Researcher: How does a small protein grip a site that mixes greasy helical surface with acidic side chains and a basic loop? The target is a VRR-NUC domain-containing protein, and the binder an 88-residue minibinder.

Target sequence: MTTKTSTKKGRSGPEEQQQIAFFDYCNYMTLATKNMAYSLAFHIGNERKASIQRRIMMKRAGVKKGVPDICVPVPNDKYHALYIEMKIKPNRLSPEQADYLRHLNQCGNYAVVAWSADEAIETLEKYLHNKL

Starting binder: SKAEVIAKYIAYSPAILSAFIAIMKADKKGKKKEKKALKKTVKKAEKFIKEEEEKEEDDDLDEEERELLNALTPRLIVAKIVIKRADQ

Structure prediction before any mutation:
Amino acid sequence: MTTKTSTKKGRSGPEEQQQIAFFDYCNYMTLATKNMAYSLAFHIGNERKASIQRRIMMKRAGVKKGVPDICVPVPNDKYHALYIEMKIKPNRLSPEQADYLRHLNQCGNYAVVAWSADEAIETLEKYLHNKL
Amino acid sequence: SKAEVIAKYIAYSPAILSAFIAIMKADKKGKKKEKKALKKTVKKAEKFIKEEEEKEEDDDLDEEERELLNALTPRLIVAKIVIKRADQ
Repeated sequence: MTTKTSTKKGRSGPEEQQQIAFFDYCNYMTLATKNMAYSLAFHIGNERKASIQRRIMMKRAGVKKGVPDICVPVPNDKYHALYIEMKIKPNRLSPEQADYLRHLNQCGNYAVVAWSADEAIETLEKYLHNKL
Repeated sequence: SKAEVIAKYIAYSPAILSAFIAIMKADKKGKKKEKKALKKTVKKAEKFIKEEEEKEEDDDLDEEERELLNALTPRLIVAKIVIKRADQ
């Protein structure tokens, strides 16, 4: 008999696991192809739990609501950089996330939501090969 | 047991990386061979994880075992994606 009761301490959430898989892909592609564009992809570590006093100073230091999870700071033929917000259902974009993506696009970047590591990787490959 | 979880992590995690690289560098015939090997590894690793998750429901896993399963799970996610994309 198989039962599942709870997520235990030390287990990554499903969204984080998809994000890690995306970066594993990037690391493996760096090793396999020597294309350094993959190695430049990074996670924007933007928000952390903190006391109210600490959060005020973090905001003054440039931490902002809604910044996407992933940046690939490599231009293609049309765009300055790629930004990806990683989501899995039933999670939804916050208004701040949606606004930030919109503003990034308005400034000449490609900024999208990906609903899985597979979708994020497809987006990355299309972006890097100018096939969007 | 903890020793079994550690042994499986050590076996599966590098095997997935090696297969990934081999698929990316192989010709068409080699890609088919490496893809088949990777599918076999993924199936074994998924079965192992499912069995360990059943122990977690009974509180039989310690924190180190949980962390190793967390580290392995994204490798399986990317492995399945690579298998899918190798057919393209």

Modeller: It has to cover the nonpolar surface while accommodating the charges. All structures and outcomes here are model predictions, untested by experiment. Initially, the binder's first helix lies against the target's Tyr25, Tyr28, Met29, Leu31 and Ala32. Its third helix runs from the target's Arg11 loop past Ala21 and Asp24 to Asp118 and Ile121. Each trial is compared with the incumbent, the best design so far.

Researcher: Does D60E reduce the binder's predicted affinity?

Modeller: No, it seems steady. Neither Asp nor the longer Glu holds a lasting target contact from this binder loop. Small contacts appear with the target's Gly10 and Arg11 elsewhere, but the starting design stays.

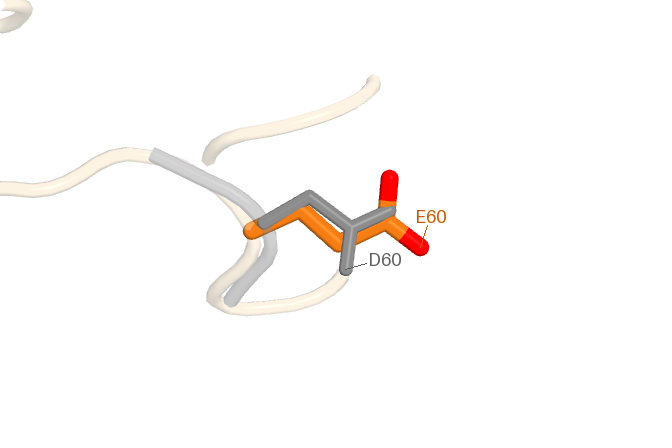
D60E, with no target residue near enough to draw; close-ups show old side chains gray, new ones orange and target residues blue. The close-ups each come from a single predicted structure, whose polar contacts are dashed; the description keeps to bonds found in a majority of the models.

Researcher: E56Y: keep or toss, binding-wise?

Modeller: Either; predicted binding is unaffected, so the incumbent stands. The binder's loop residue Glu56 only grazes the target's Arg11, and Tyr finds no steady partner.

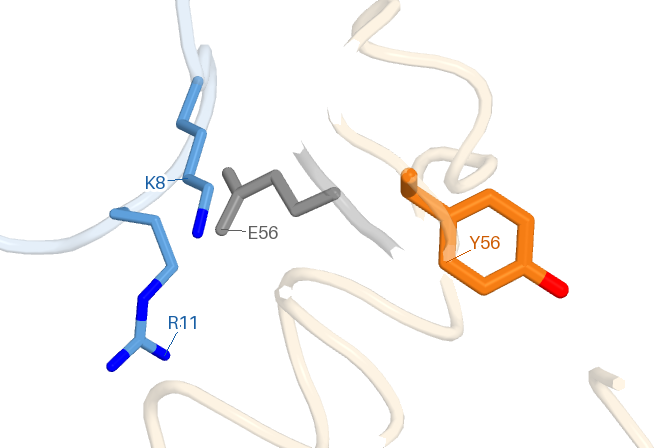
E56Y beside the target's Lys8 and Arg11.

Researcher: Is the M24V variant a stronger binder than the incumbent?

Modeller: Yes, it is predicted stronger and becomes the incumbent. On the first helix, Val covers the target's Met29 and Ala32 just as Met does. Elsewhere, the binder gains contact with the target's Asp24 and Glu125 and loses it with Leu31 and Gln18. A compact, less flexible side chain may let the helices settle better.

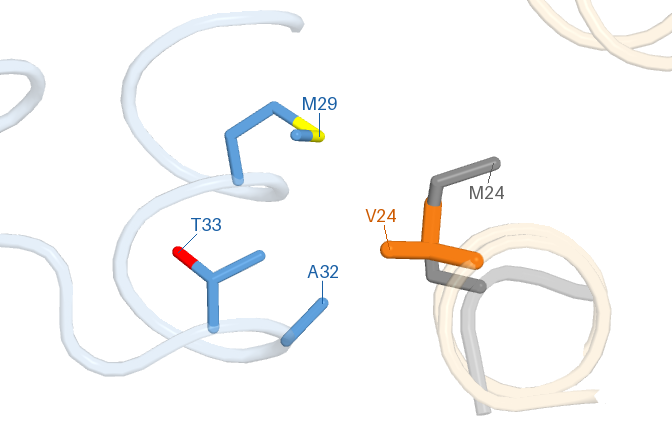
M24V with the target's Met29, Ala32 and Thr33.

Researcher: If we introduce F20M and I77R, should we expect improvement?

Modeller: No, expect a steep decline. The binder's Phe20 spans the target's Tyr25, Tyr28 and Met29, whereas Met reaches only Tyr28. On the third helix, Ile77 rests on the target's Gln17 and Ala21, but Arg lies against Asp118, and the whole pose changes. Losing the ring or adding charge could each be responsible.

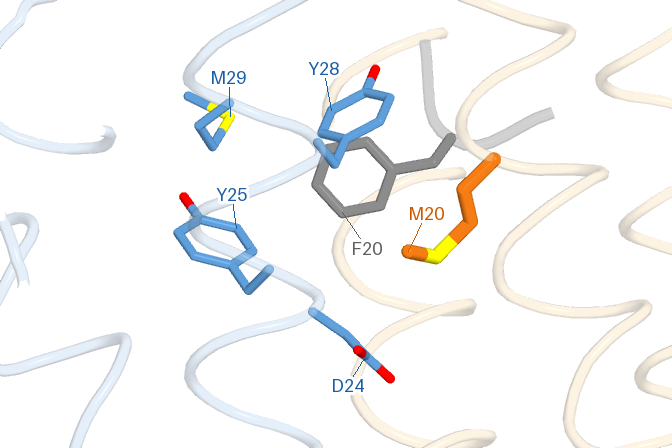
F20M with the target's Asp24, Tyr25, Tyr28 and Met29.

Researcher: Is R75Y an upgrade for binding?

Modeller: No, it's a predicted downgrade. The binder's Arg75, on the third helix, forms a salt bridge with the target's Asp24 and hydrogen-bonds to Tyr28. Tyr still leans on Tyr28 but makes neither polar interaction, and the binder's Val78 slips off both residues. This spot probably prefers a positive charge.

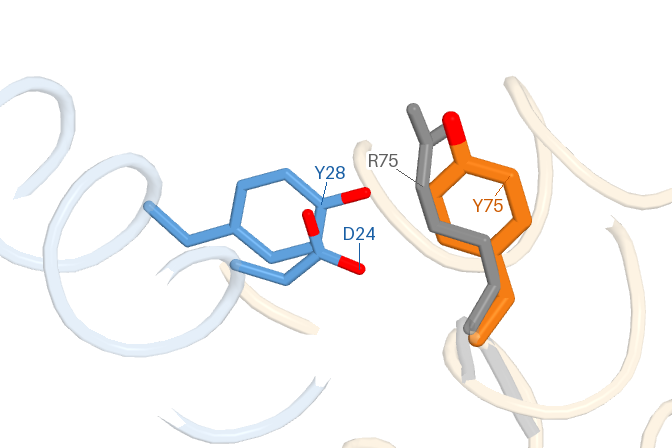
R75Y with the target's Asp24 and Tyr28.

Researcher: Determine whether binding rises after R75K.

Modeller: Yes, predicted binding rises, and Lys75 joins Val24 in the incumbent. Lys keeps the salt bridge to the target's Asp24 and the hydrogen bond to Tyr28, while giving up Arg's packing against that ring. The charge seems to be what is useful, though the contacts don't explain why Lys beats Arg.

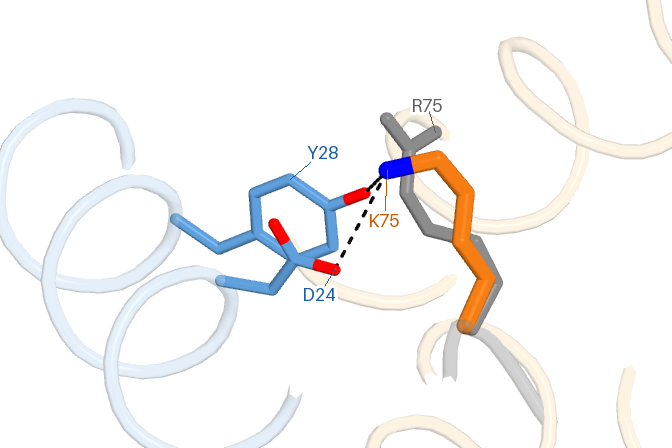
R75K with the target's Asp24 and Tyr28.

Researcher: Do F20M and I81L together reduce affinity?

Modeller: Yes, predicted affinity drops sharply. The binder's Met20 contacts the target's Tyr28, adding a backbone hydrogen bond, but abandons Tyr25 and Met29. On the third helix, Ile81 covers the target's Ala117, Asp118 and Ile121, while Leu retains only Asp118. The binder's Lys75 also loses its salt bridge. Both steep declines share F20M, which casts suspicion on it without isolating it.

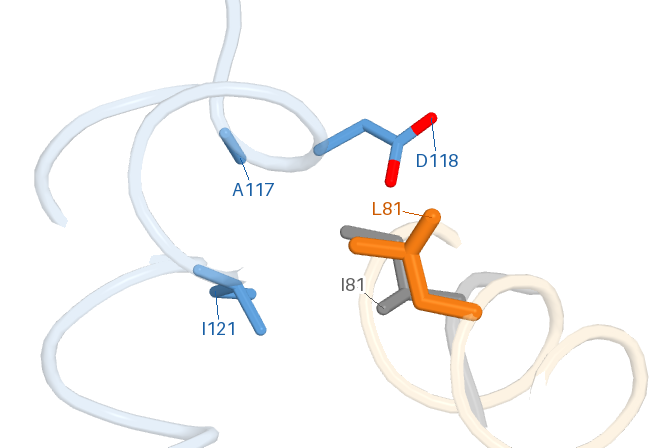
I81L with the target's Ala117, Asp118 and Ile121.

Researcher: Keep or toss N70D?

Modeller: Either; modelled binding is unchanged, and the incumbent remains. In its third helix, Asn70 only brushes the target's Ser12 and Gln17. Asp gains a salt bridge with Arg11 and a hydrogen bond to the Ser12 backbone. The cost of stripping water from those charges may cancel the gain.

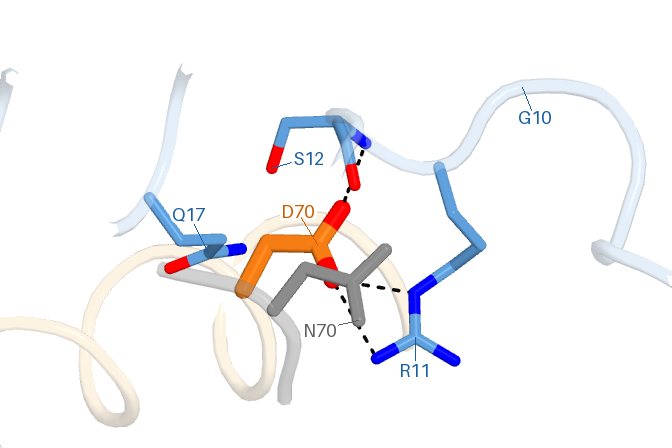
N70D with the target's Gly10, Arg11, Ser12 and Gln17.

Researcher: On the present incumbent, does E56Y make a stronger binder?

Modeller: No, it is predicted to be equivalent. Neither Glu nor Tyr at this binder loop position engages the target steadily.

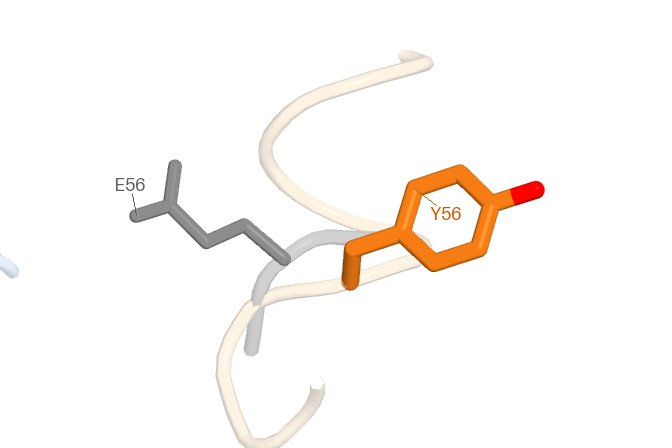
E56Y, with no target residue close enough to show.

Researcher: Should we expect improvement from combining E56Y and N70D?

Modeller: No, expect no meaningful change. The binder's Asp70 again engages the target's Arg11 and Ser12, while Tyr56 remains unpartnered. Neither is carried forward.

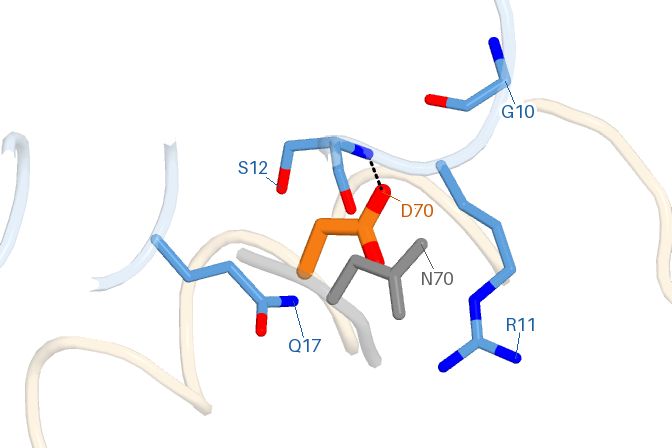
N70D in the double variant, with the target's Gly10, Arg11, Ser12 and Gln17.

Researcher: Is K84Y an upgrade over the incumbent?

Modeller: No, the prediction is a downgrade. Near the end of the binder's third helix, Lys84 forms a salt bridge with the target's Asp118. Tyr loses it and finds no replacement, suggesting that this charge pair contributes.

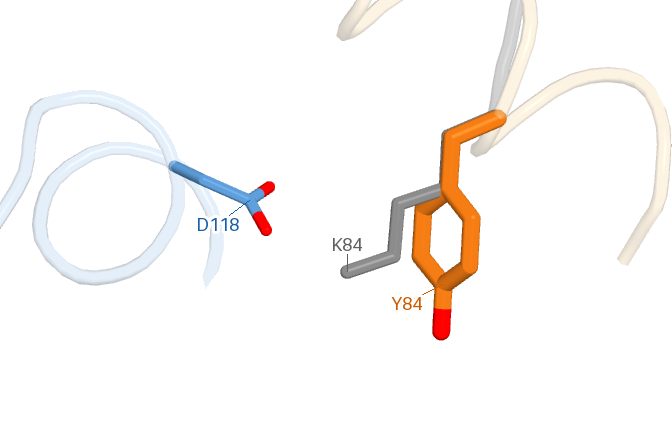
K84Y with the target's Asp118.

Researcher: Determine whether I81V raises binding.

Modeller: No, computed binding stays flat, and the binder keeps Ile81. The shorter Val lets go of the target's Ala117 but holds Asp118 and Ile121. Both side chains branch near the backbone, which may preserve the useful packing.

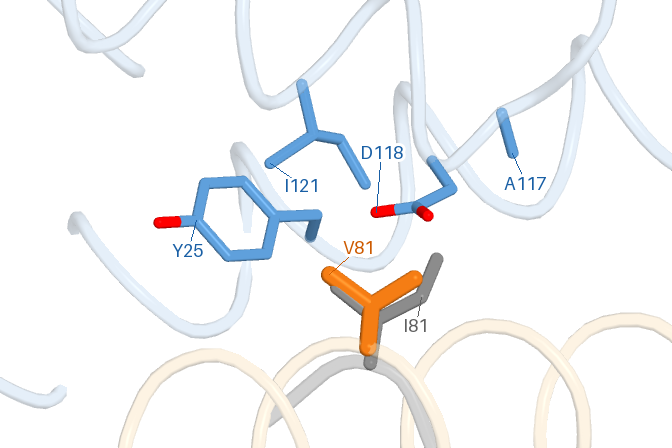
I81V with the target's Tyr25, Ala117, Asp118 and Ile121.

Researcher: Does E67S weaken affinity?

Modeller: No, predicted affinity holds steady. Although position 67 lies on the binder's third helix, neither Glu nor Ser makes lasting target contact. The incumbent stays.

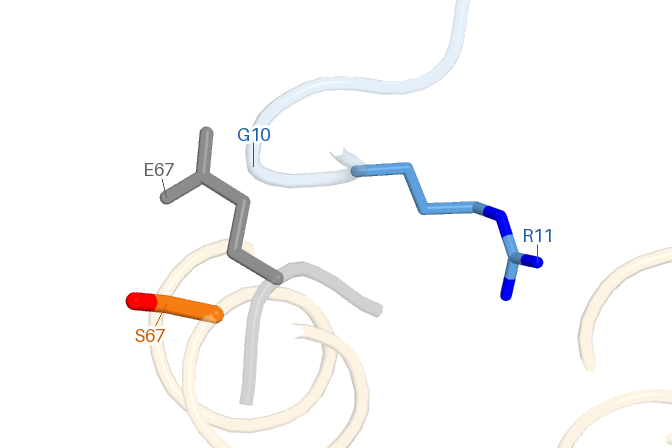
E67S near the target's Gly10 and Arg11.

Researcher: K25R with I77L: keep or toss?

Modeller: Either; binding is predicted to be much the same, so neither is adopted. On the first helix, Arg25 keeps Lys's contact with the target's Ala32 and adds hydrogen bonds to the Leu31 and Ala32 backbone, but approaches the target's like-charged Lys34. The binder's Leu77 keeps Ala21 and loses Gln17. Gains and losses may offset each other.

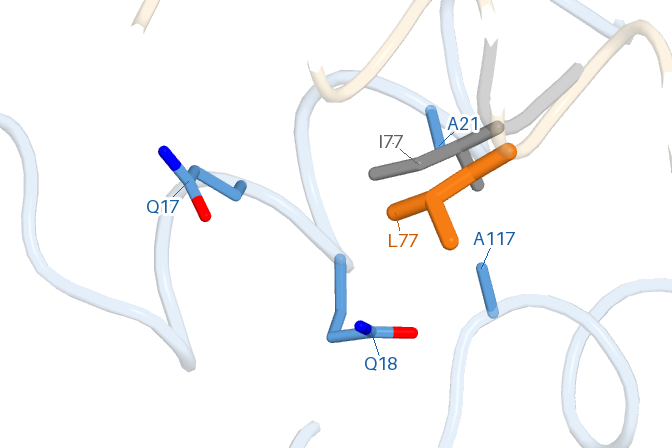
I77L with the target's Gln17, Gln18, Ala21 and Ala117.

Researcher: Is the variant with A71D and V78A stronger than the incumbent?

Modeller: No, it is modelled as equivalent and is set aside. Binder position 71 has no steady contact either way. Val78, midway along the third helix, nestles among the target's Ala21, Asp24, Tyr25 and Tyr28; Ala touches only Tyr25. The binder's Lys75 also loses its salt bridge and hydrogen bond. The contacts don't explain why these losses are tolerated.

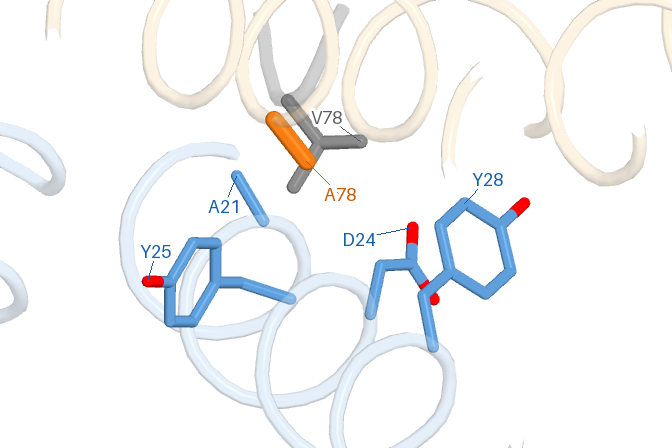
V78A with the target's Ala21, Asp24, Tyr25 and Tyr28.

Researcher: Would V24L together with K75F be expected to improve the binder?

Modeller: No, expect a decline. The binder's Leu24 keeps the target's Met29 but trades Ala32 for Tyr28. Phe75 loses Lys's interactions with the target's Asp24 and Tyr28, and the binder's Phe20 leaves Tyr25 and Met29. New contacts with the target's loop apparently don't compensate. This echoes R75Y, although Leu24 may share the blame.

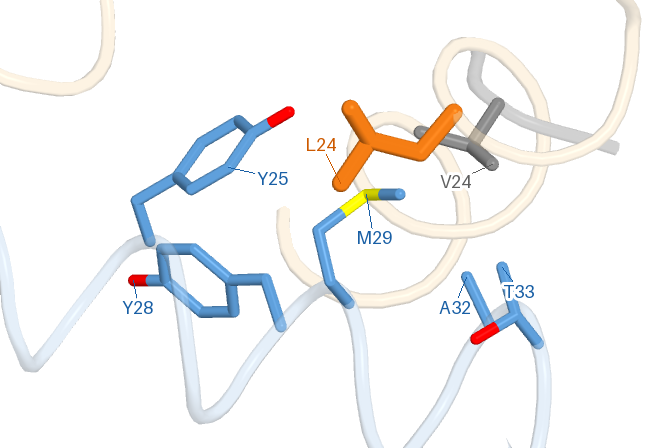
V24L with the target's Tyr25, Tyr28, Met29, Ala32 and Thr33.

Researcher: Is V78Q an upgrade for binding?

Modeller: No, it's a large predicted downgrade. Gln touches the same target residues as Val, namely Ala21, Asp24, Tyr25 and Tyr28, while the binder's Lys75 loses its salt bridge. That bridge also vanishes in the Ala78 variant without penalty, so the likelier problem is forcing a longer, polar side chain into a snug, largely nonpolar space.

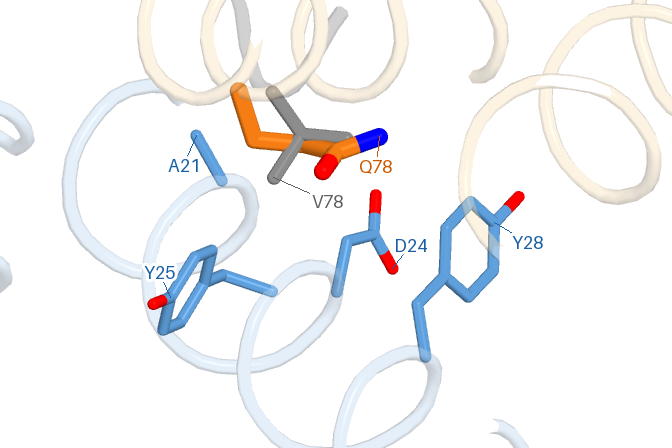
V78Q with the target's Ala21, Asp24, Tyr25 and Tyr28.

Researcher: Determine whether binding rises with V24E.

Modeller: No, it is predicted to fall. The binder's Glu24 keeps Val's contacts with the target's Met29 and Ala32 and also reaches Thr33. None of these offers a countercharge, so partly burying the carboxylate probably costs more than the added contact repays.

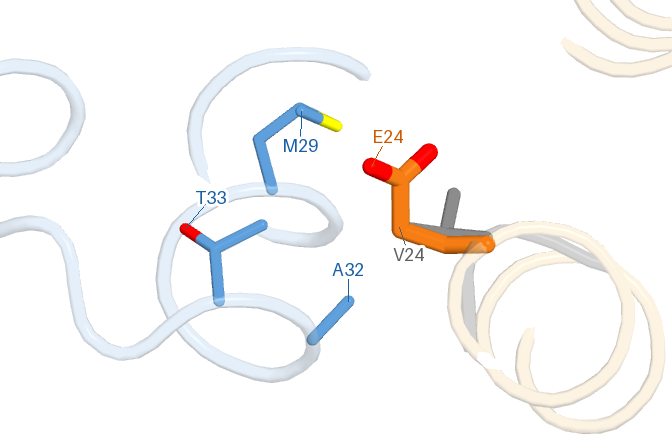
V24E with the target's Met29, Ala32 and Thr33.

Researcher: Do E63D and R66I together reduce affinity?

Modeller: No, predicted affinity increases, and both enter the incumbent. Early in the binder's third helix, Glu63 and Arg66 merely skim the target's Lys9. Asp63 has no steady contact, but Ile66 settles against the target's Gly10 and Arg11. The binder's Lys55 and Leu69 gain backbone hydrogen bonds with Lys8 and Arg11 respectively, while its Lys75 loses the bond to Tyr28 and Pro74 leaves Gln17. Replacing a positive charge with a nonpolar group plausibly suits this basic loop, but neither substitution is tested alone.

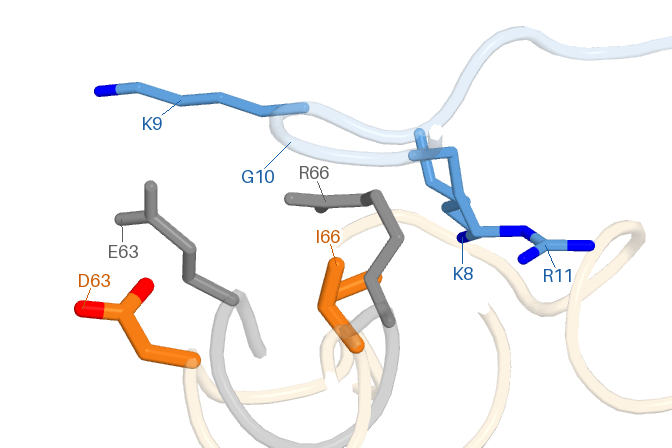
R66I and E63D, with the old binder overlaid on the new pose, beside the target's Lys8, Lys9, Gly10 and Arg11.

Researcher: Which design is best overall?

Modeller: The one carrying M24V, E63D, R66I and R75K. It is predicted to bind far better than the starting design, with a confidently modelled interface.

Final binder: SKAEVIAKYIAYSPAILSAFIAIVKADKKGKKKEKKALKKTVKKAEKFIKEEEEKEEDDDLDDEEIELLNALTPKLIVAKIVIKRADQ

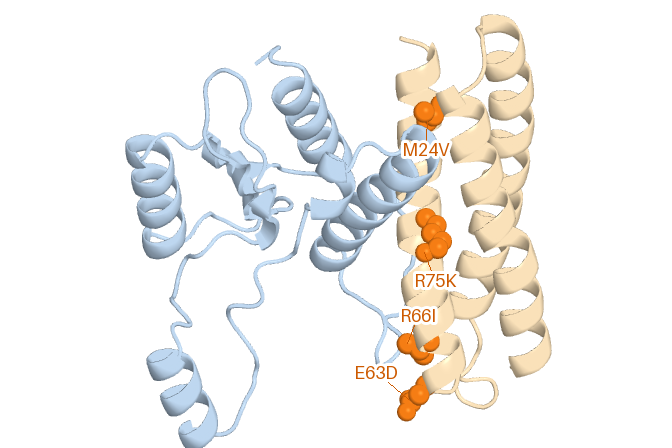
The final complex, with the target pale blue, the binder pale orange and side chains differing from the start as orange spheres.

Researcher: What does this target want from a binder?

Modeller: The predictions favor a close-fitting nonpolar center. The binder's aromatic Phe20 covers the target's Tyr25, Tyr28 and Met29, and compact Val24 meets Met29 and Ala32. Binder position 78 suits a small nonpolar residue, and 81 takes Ile or Val against the target's Ile121.

Around that center, they favor Lys at binder positions 75 and 84, facing the target's Asp24 and Asp118. At the basic loop, the best design places Ile66, alongside Asp63, and Leu69 and Asn70 help hold the target's Arg11.

They argue against Glu at binder position 24, Gln at 78, aromatic rings at 75 or 84 and, less certainly, Met at 20. The substitutions tried at 56, 60, 67 and 70 make little difference, even when one adds a salt bridge. What seems to count is whether a side chain's size and polarity suit the surface it covers.